# Nanobody mutations against a Streptomyces PLAT domain

The target was a PLAT domain-containing protein from an unclassified Streptomyces, and the sequence used may be only one domain of it. The site was a face of β-strands with adjoining loops, and the binder was a 118-residue nanobody (VHH).

Target: MDEDAFVESGVTTVGEGTRNLSSLTKGKRYEAVVACVGTGAVNVTIGSTPARTQNCDGNAVTYRIQSAPADLTLIIKGSPGASGAVAWQINEEQGH

Starting nanobody: EVQLQASGGGLVQPGGSLRLSCAASGITSSIEIMSWYRQAPGKQREVVATIISAGSIYYQDSVEGRFTISRDMAKNTVYLQMNSLKPEDTAVYFCNALTLYGGIRQYWGQGTQVTVSS

In silico complex, binder last:
Amino acid sequence: MDEDAFVESGVTTVGEGTRNLSSLTKGKRYEAVVACVGTGAVNVTIGSTPARTQNCDGNAVTYRIQSAPADLTLIIKGSPGASGAVAWQINEEQGH
Amino acid sequence: EVQLQASGGGLVQPGGSLRLSCAASGITSSIEIMSWYRQAPGKQREVVATIISAGSIYYQDSVEGRFTISRDMAKNTVYLQMNSLKPEDTAVYFCNALTLYGGIRQYWGQGTQVTVSS
Repeated sequence: MDEDAFVESGVTTVGEGTRNLSSLTKGKRYEAVVACVGTGAVNVTIGSTPARTQNCDGNAVTYRIQSAPADLTLIIKGSPGASGAVAWQINEEQGH
Repeated sequence: EVQLQASGGGLVQPGGSLRLSCAASGITSSIEIMSWYRQAPGKQREVVATIISAGSIYYQDSVEGRFTISRDMAKNTVYLQMNSLKPEDTAVYFCNALTLYGGIRQYWGQGTQVTVSS
């Protein structure tokens, strides 16, 4: 991934979480990358998809967005007992 | 693009103190999260303390009140002050930086051994 693919990013605490709205090009492919560092897990919701659980072990997880809506929500919430820091980034998926 | 140099480990008696240092070089303005991890023999690596660019700090429950993470912005250096050390703190300690520019990237320092002799 390079600078030209970058759309948006953020860093916050697990306790605060995030609700982010990005303006994307409808139908294009994107990816959301999430890393959580701390204790427990976070739940990641991308647009209308079901929430997915990710451990706060520092590893980045990539969530692919095969056909973007014009406005994409990214919601990251700590599971009960979770604490730490969470970083996320939305990038345009590189073709071919 | 980020290099980390960790130091400050050693052998100490229970109740003693050590200060770990992690000096960052390279494109350090891209660093958003700095963390100390540790790994004891036979155990999985775990996060001990974390500081984010905005200044918020996280500690693992077992070290809160005893360990303090801090940073010196002028030196691009993060410290872990470890007080009231216990045998269960014995581990290899690793510094980690997480960057968001050009993707989420992690960078690791070499481990530094902390041994609390019982």

Residues are numbered sequentially along each chain, not by an antibody scheme. All structures and binding outcomes here were computed, not measured.

In the starting model, binder E32 and I33 in CDR1, I52 in CDR2 and L100 in CDR3 gathered around target V11. Binder V47 in the framework and Y58 in CDR2 lay against the target loop at G38, while the rest of CDR3 reached toward target A35, G58 and Q89. Each mutant was made from the running best and compared with it.

## 1. I104V

Binder I104, in CDR3, rested on target V33, V34, A35, A60, A87 and W88. Shortening it to valine was computed to be unfavorable. V104 reached only target V33 and A60, and binder Y58 lost its hydrogen bond to target T39. With one carbon fewer, valine probably covered too little of this nonpolar patch.

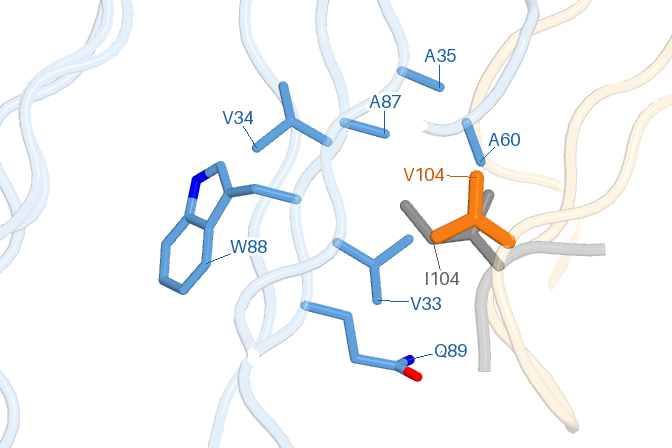
I104V near target V33, A35, A60, A87 and W88, with the old side chain gray, the new one orange and target residues blue. The close-ups each come from a single predicted structure, whose polar contacts are dashed; the text goes by what most predictions agree on, which may be fewer bonds.

## 2. T50K+Q106L

Binder T50, in CDR2, only grazed target V37 and A85, and Q106, in CDR3, hydrogen-bonded to the backbone of target G58. The pair was computed to be strongly unfavorable. No reliable binding arrangement emerged, so new contacts could not be read. A charge beside nonpolar residues or the loss of a polar side chain at 106 could each have contributed.

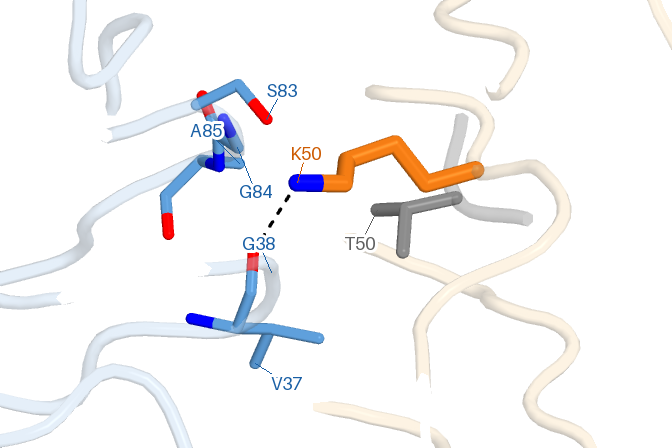
T50K with target V37, G38, S83, G84 and A85.

## 3. R105S

Binder R105, in CDR3, made only glancing contact with target M1. Serine came out as neutral in the computation and was not kept. S105 had no consistent partner, and binder L100 lost its backbone hydrogen bond to target Q89. The arginine had apparently contributed little.

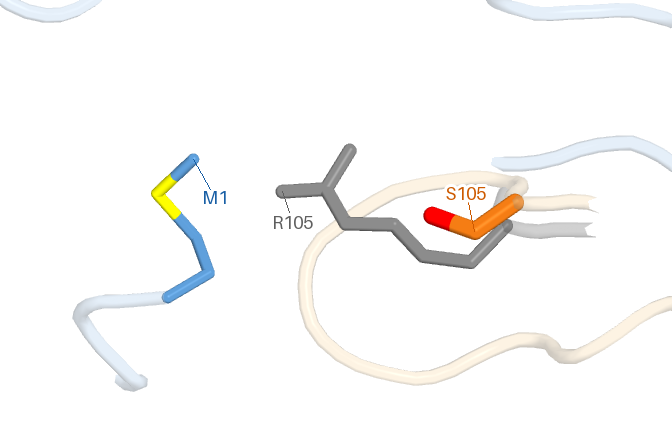
R105S with target M1.

## 4. I52Q+I104H

Both isoleucines made packing contacts, binder I52 with target V11 and T12, and I104 with the patch around target V33 and A87. The computed effect was strongly unfavorable, and the nanobody shifted. Q52 hydrogen-bonded to the backbone of target T12 and V86 and touched A85, but H104 found no stable contact. Binder I33 and L100 also left target V11. The new hydrogen bonds probably could not repay so much lost packing, though neither mutation was tested alone.

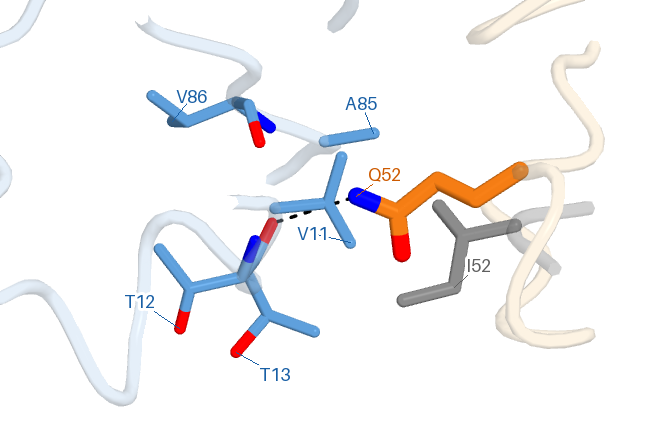
I52Q with target V11, T12, T13, A85 and V86.

## 5. S35A+G103M

Binder S35, in CDR1, just brushed target V37, while G103, in CDR3, made a backbone hydrogen bond to target Q89. Together the mutations were computed to be unfavorable. Binder A35 remained marginal, M103 hardly reached target Q89, and the backbone bonds from both 103 and L100 disappeared. Glycine may have allowed a loop shape that methionine could not, but the pair left that unproven.

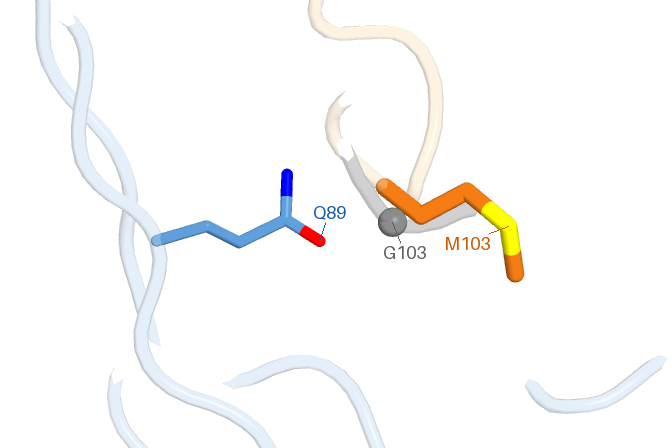
G103M with target Q89.

## 6. Y101T

Binder Y101, in CDR3, lay against target E3 near the N-terminus. Threonine was computed to be favorable, and this mutant became the running best. T101 had no persistent target contact, and no contacts were gained elsewhere, so the interface did not explain the improvement. Perhaps a large ring beside an acidic chain end had been of little use, or threonine suited the loop better.

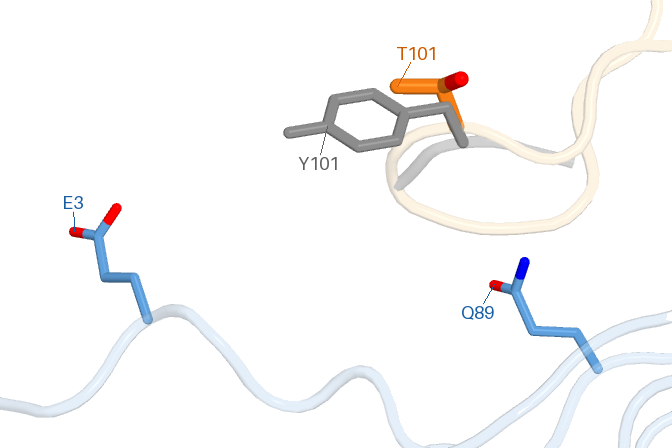
Y101T with target E3 and Q89.

## 7. L100F+I104L

With T101 in place, binder L100 touched target V11 and hydrogen-bonded through its backbone to Q89, while I104 covered target V33, V34, A87, W88 and Q89. The double mutant was unfavorable by computation. F100 moved onto target S9, A87, W88 and Q89, giving up V11 and the hydrogen bond. L104 kept most of the isoleucine's partners. Both side chains were still hydrophobic, so shape was the likelier problem.

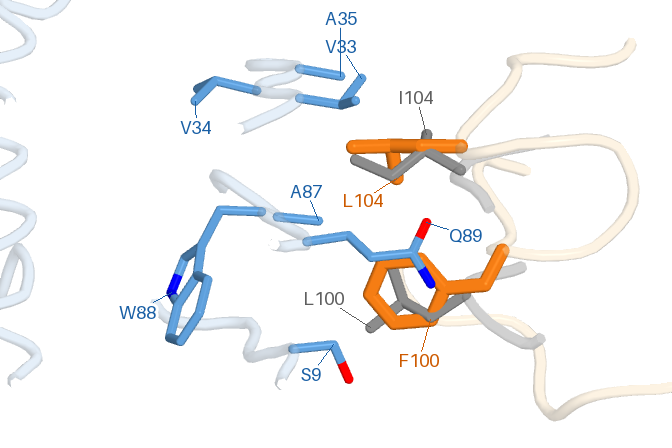
L100F+I104L with target S9, V33, A35, A87, W88 and Q89.

## 8. Y58W

Binder Y58 sat against target G38, S83 and G84 and hydrogen-bonded to T39, including its backbone. Tryptophan left predicted binding essentially unchanged, and the running best kept tyrosine. W58 retained the packing, added contact with target T39 and hydrogen-bonded to S83 instead. This edge of the site seemed to accept either ring.

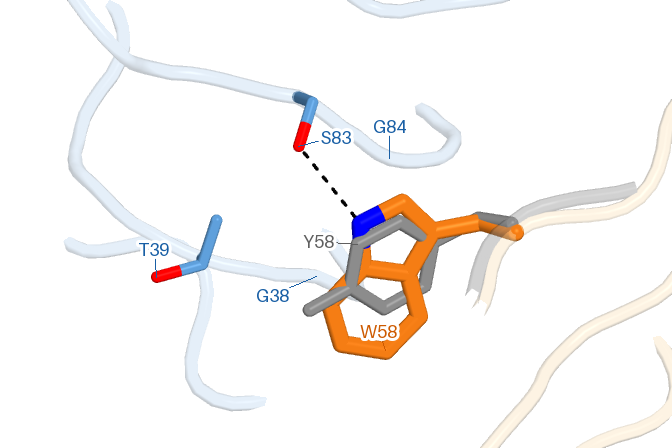
Y58W with target G38, T39, S83 and G84.

## 9. Y58S+I104T

This mutant put small hydroxyl side chains in place of binder Y58, beside target G38 and T39, and I104, on the patch around target V33. It was computed to be strongly unfavorable. S58 held only target G84, with a hydrogen bond to its backbone, and T104 touched only A60. Binder L100 also lost its bond to target Q89. The retreat at 104 resembled that of valine, suggesting poor coverage again, although serine may have shared the cost.

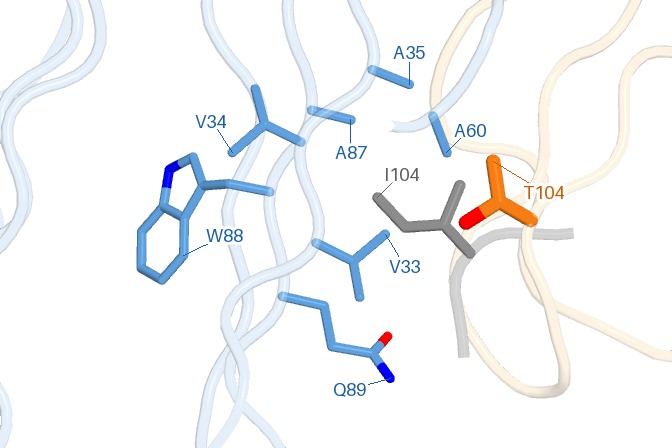
I104T with target V33, A35, A60, A87, W88 and Q89.

## 10. Q106Y

Binder Q106 had one contact, its hydrogen bond to the backbone of target G58. Computation showed tyrosine to be strongly unfavorable. Y106 still made that bond and also pressed against G58, while binder I104 lost target V34. Such modest changes did not account for so large a penalty, though the rigid ring may have fitted poorly beside the loop.

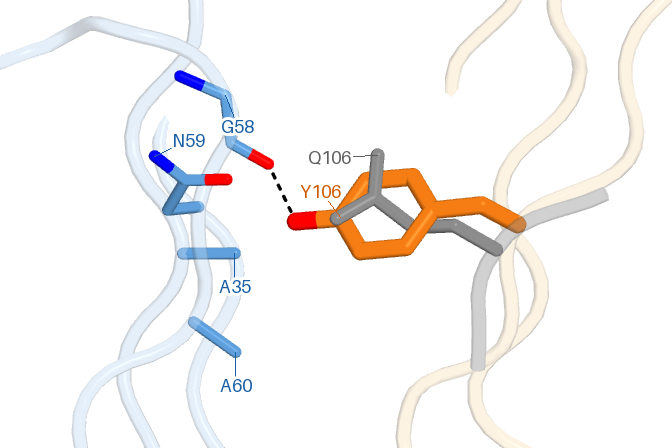
Q106Y with target A35, G58, N59 and A60.

## 11. L100I

Binder L100 contacted target V11 and made a backbone hydrogen bond to Q89. Its isomer, isoleucine, was computed to be unfavorable. I100 kept the bond but traded target V11 for A87 and Q89, and binder I104 slipped off target V34. Branching nearer the backbone probably changed how this part of CDR3 settled on the strands.

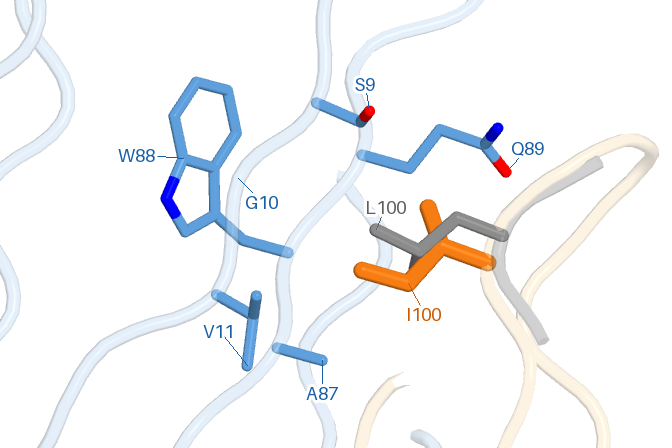
L100I with target V11, A87, W88 and Q89.

## 12. I52T+Q106F

Binder I52 spanned target V11 and T12, and Q106 was hydrogen-bonded to target G58. Changing both had a large unfavorable computed effect. T52 retained only V11. F106 spread across target A35, V37, G58, N59 and A60 but made no hydrogen bond. Given the result for tyrosine, a ring at 106 was a plausible cause despite its broad contact, and weaker packing at 52 may have added to it.

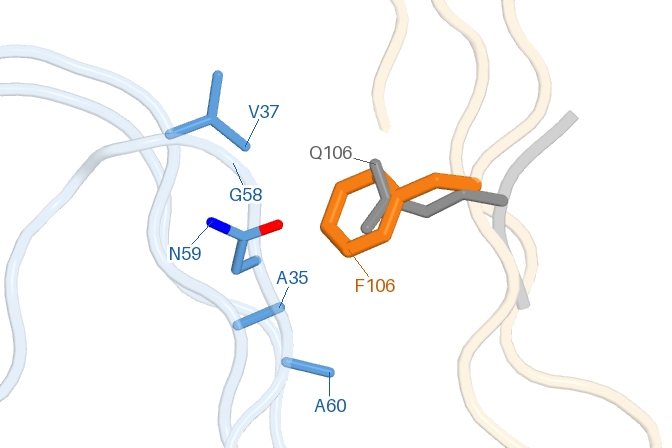
Q106F with target A35, V37, G58, N59 and A60.

## 13. Y58V+I104Y

Binder Y58 lay on target G38, S83 and G84 and bonded to T39, while I104 occupied target V33, V34, A87, W88 and Q89. The pair was computed to be favorable and joined T101 in the running best.

The nanobody shifted. V58 touched target T13 and G84, and Y104 lay on target A35, N59 and A60, hydrogen-bonding to the G58 backbone. Binder E32, I33 and L98 gained target A87, V37 and A35, respectively. Binder L100 lost its hydrogen bond but now covered target V33, A87, W88 and Q89, much of the ground I104 had left. The gain probably came from this repacking as a whole, and neither mutation could be credited alone.

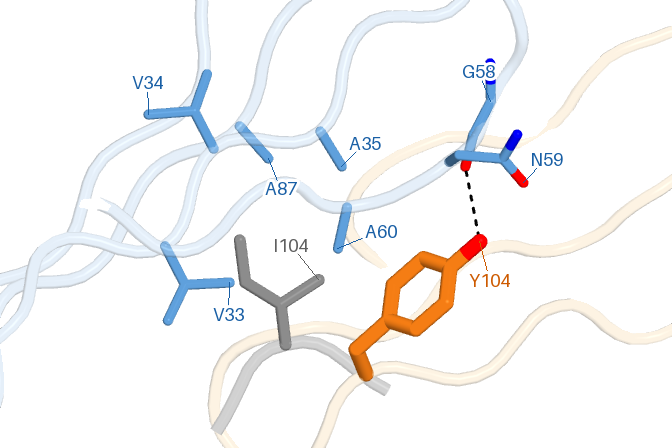
I104Y with target V33, A35, G58, N59, A60 and A87.

## 14. I52L+L100F

In the shifted arrangement, binder I52 still sat on target V11 and T12, and L100 on target V33, A87, W88 and Q89. These two mutations were computed to be strongly unfavorable. L52 added target A85, while F100 lost V33 and made a backbone hydrogen bond to Q89. Binder E32 came away from target V11 and A87, and I33 from target V37, suggesting that CDR1 had been unseated.

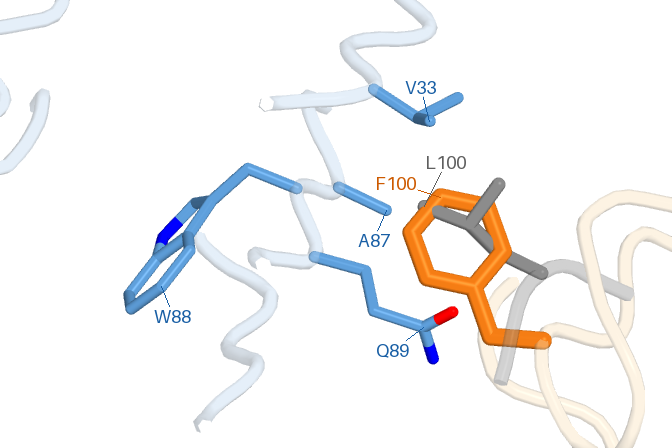
L100F with target V33, A87, W88 and Q89.

## 15. L100F

Here binder L100, resting on target V33, A87, W88 and Q89, was changed alone. The computed result was again strongly unfavorable. F100 touched only Q89, and the contacts recently gained by binder E32, I33 and L98 all vanished. The ring probably kept the nanobody from seating closely. This mutation could thus have accounted for the previous loss by itself, leaving the effect of I52L unknown.

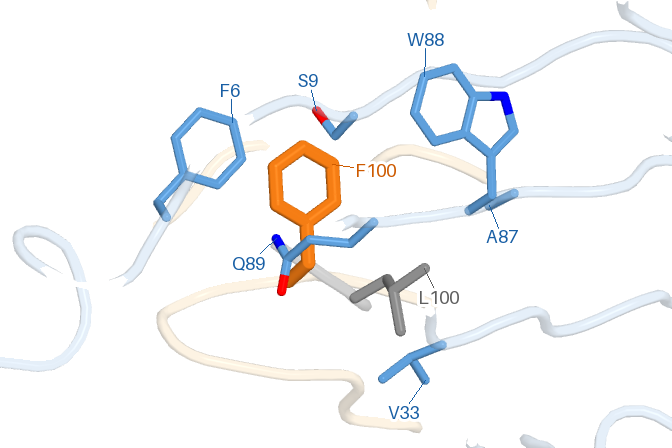
L100F with target F6, S9, V33, A87, W88 and Q89.

## 16. V58F+Y104I

Binder V58 touched target T13 and G84, and Y104 lay on target A35, N59 and A60 with a hydrogen bond to G58. The pair was computed to be about neutral and was not adopted. The nanobody moved again, with F58 adding target S83 and I104 returning to V33, A87, W88 and Q89. Binder I52 exchanged target T12 for A85, and E32 and I33 lost target A87 and V37. The site appeared to allow two comparable arrangements, so tyrosine at 104 was not essential.

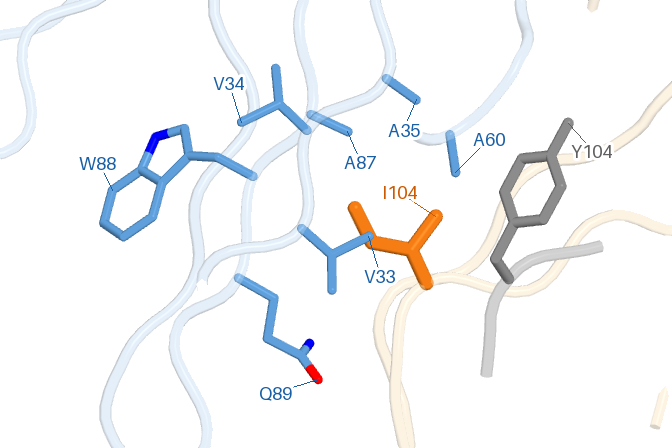
Y104I with target V33, A35, A60, A87, W88 and Q89.

## The final design and what this target favored

The best design overall carried Y58V+Y101T+I104Y. It had better predicted binding than the starting nanobody and a confidently modelled interface.

Final nanobody: EVQLQASGGGLVQPGGSLRLSCAASGITSSIEIMSWYRQAPGKQREVVATIISAGSIVYQDSVEGRFTISRDMAKNTVYLQMNSLKPEDTAVYFCNALTLTGGYRQYWGQGTQVTVSS

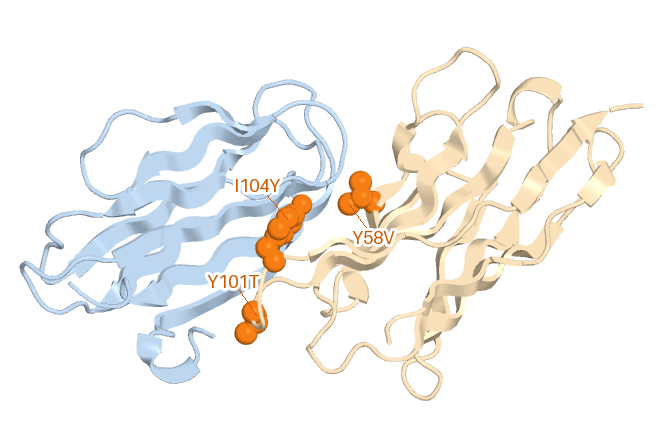
The final complex, with the target pale blue, the binder pale orange and side chains that differ from the start as orange spheres.

The predictions favored close, largely nonpolar packing across the target's strands. In the final model, binder L100 covered target V33, A87, W88 and Q89, L98 covered A35, and I52 covered V11 and T12. Binder E32 sat on target V11 and A87, and I33 on target V37, A85 and V86, though neither they nor L98 were mutated. Leucine was preferred at 100 over both isoleucine and phenylalanine. Isoleucine was the safest choice at 52, but its alternatives were only tested in pairs.

Binder position 104 did best with isoleucine on the strands or, alongside V58, tyrosine against the target G58 loop. Valine was unfavorable there, as were the pairs containing histidine, threonine or leucine. Position 106 favored glutamine, hydrogen-bonded to the target G58 backbone.

There was more freedom at binder 58, which accepted aromatic side chains or, alongside Y104, valine, and at 105, which tolerated serine. Position 101 favored threonine over tyrosine, and in the final model it touched target F6.

The predictions argued against rings at binder 100 or 106 and against trading hydrophobic coverage for small polar groups, and they gave reason for caution in replacing G103 or adding a charge at 50. Extra contacts or hydrogen bonds at one residue did not reliably improve predicted binding.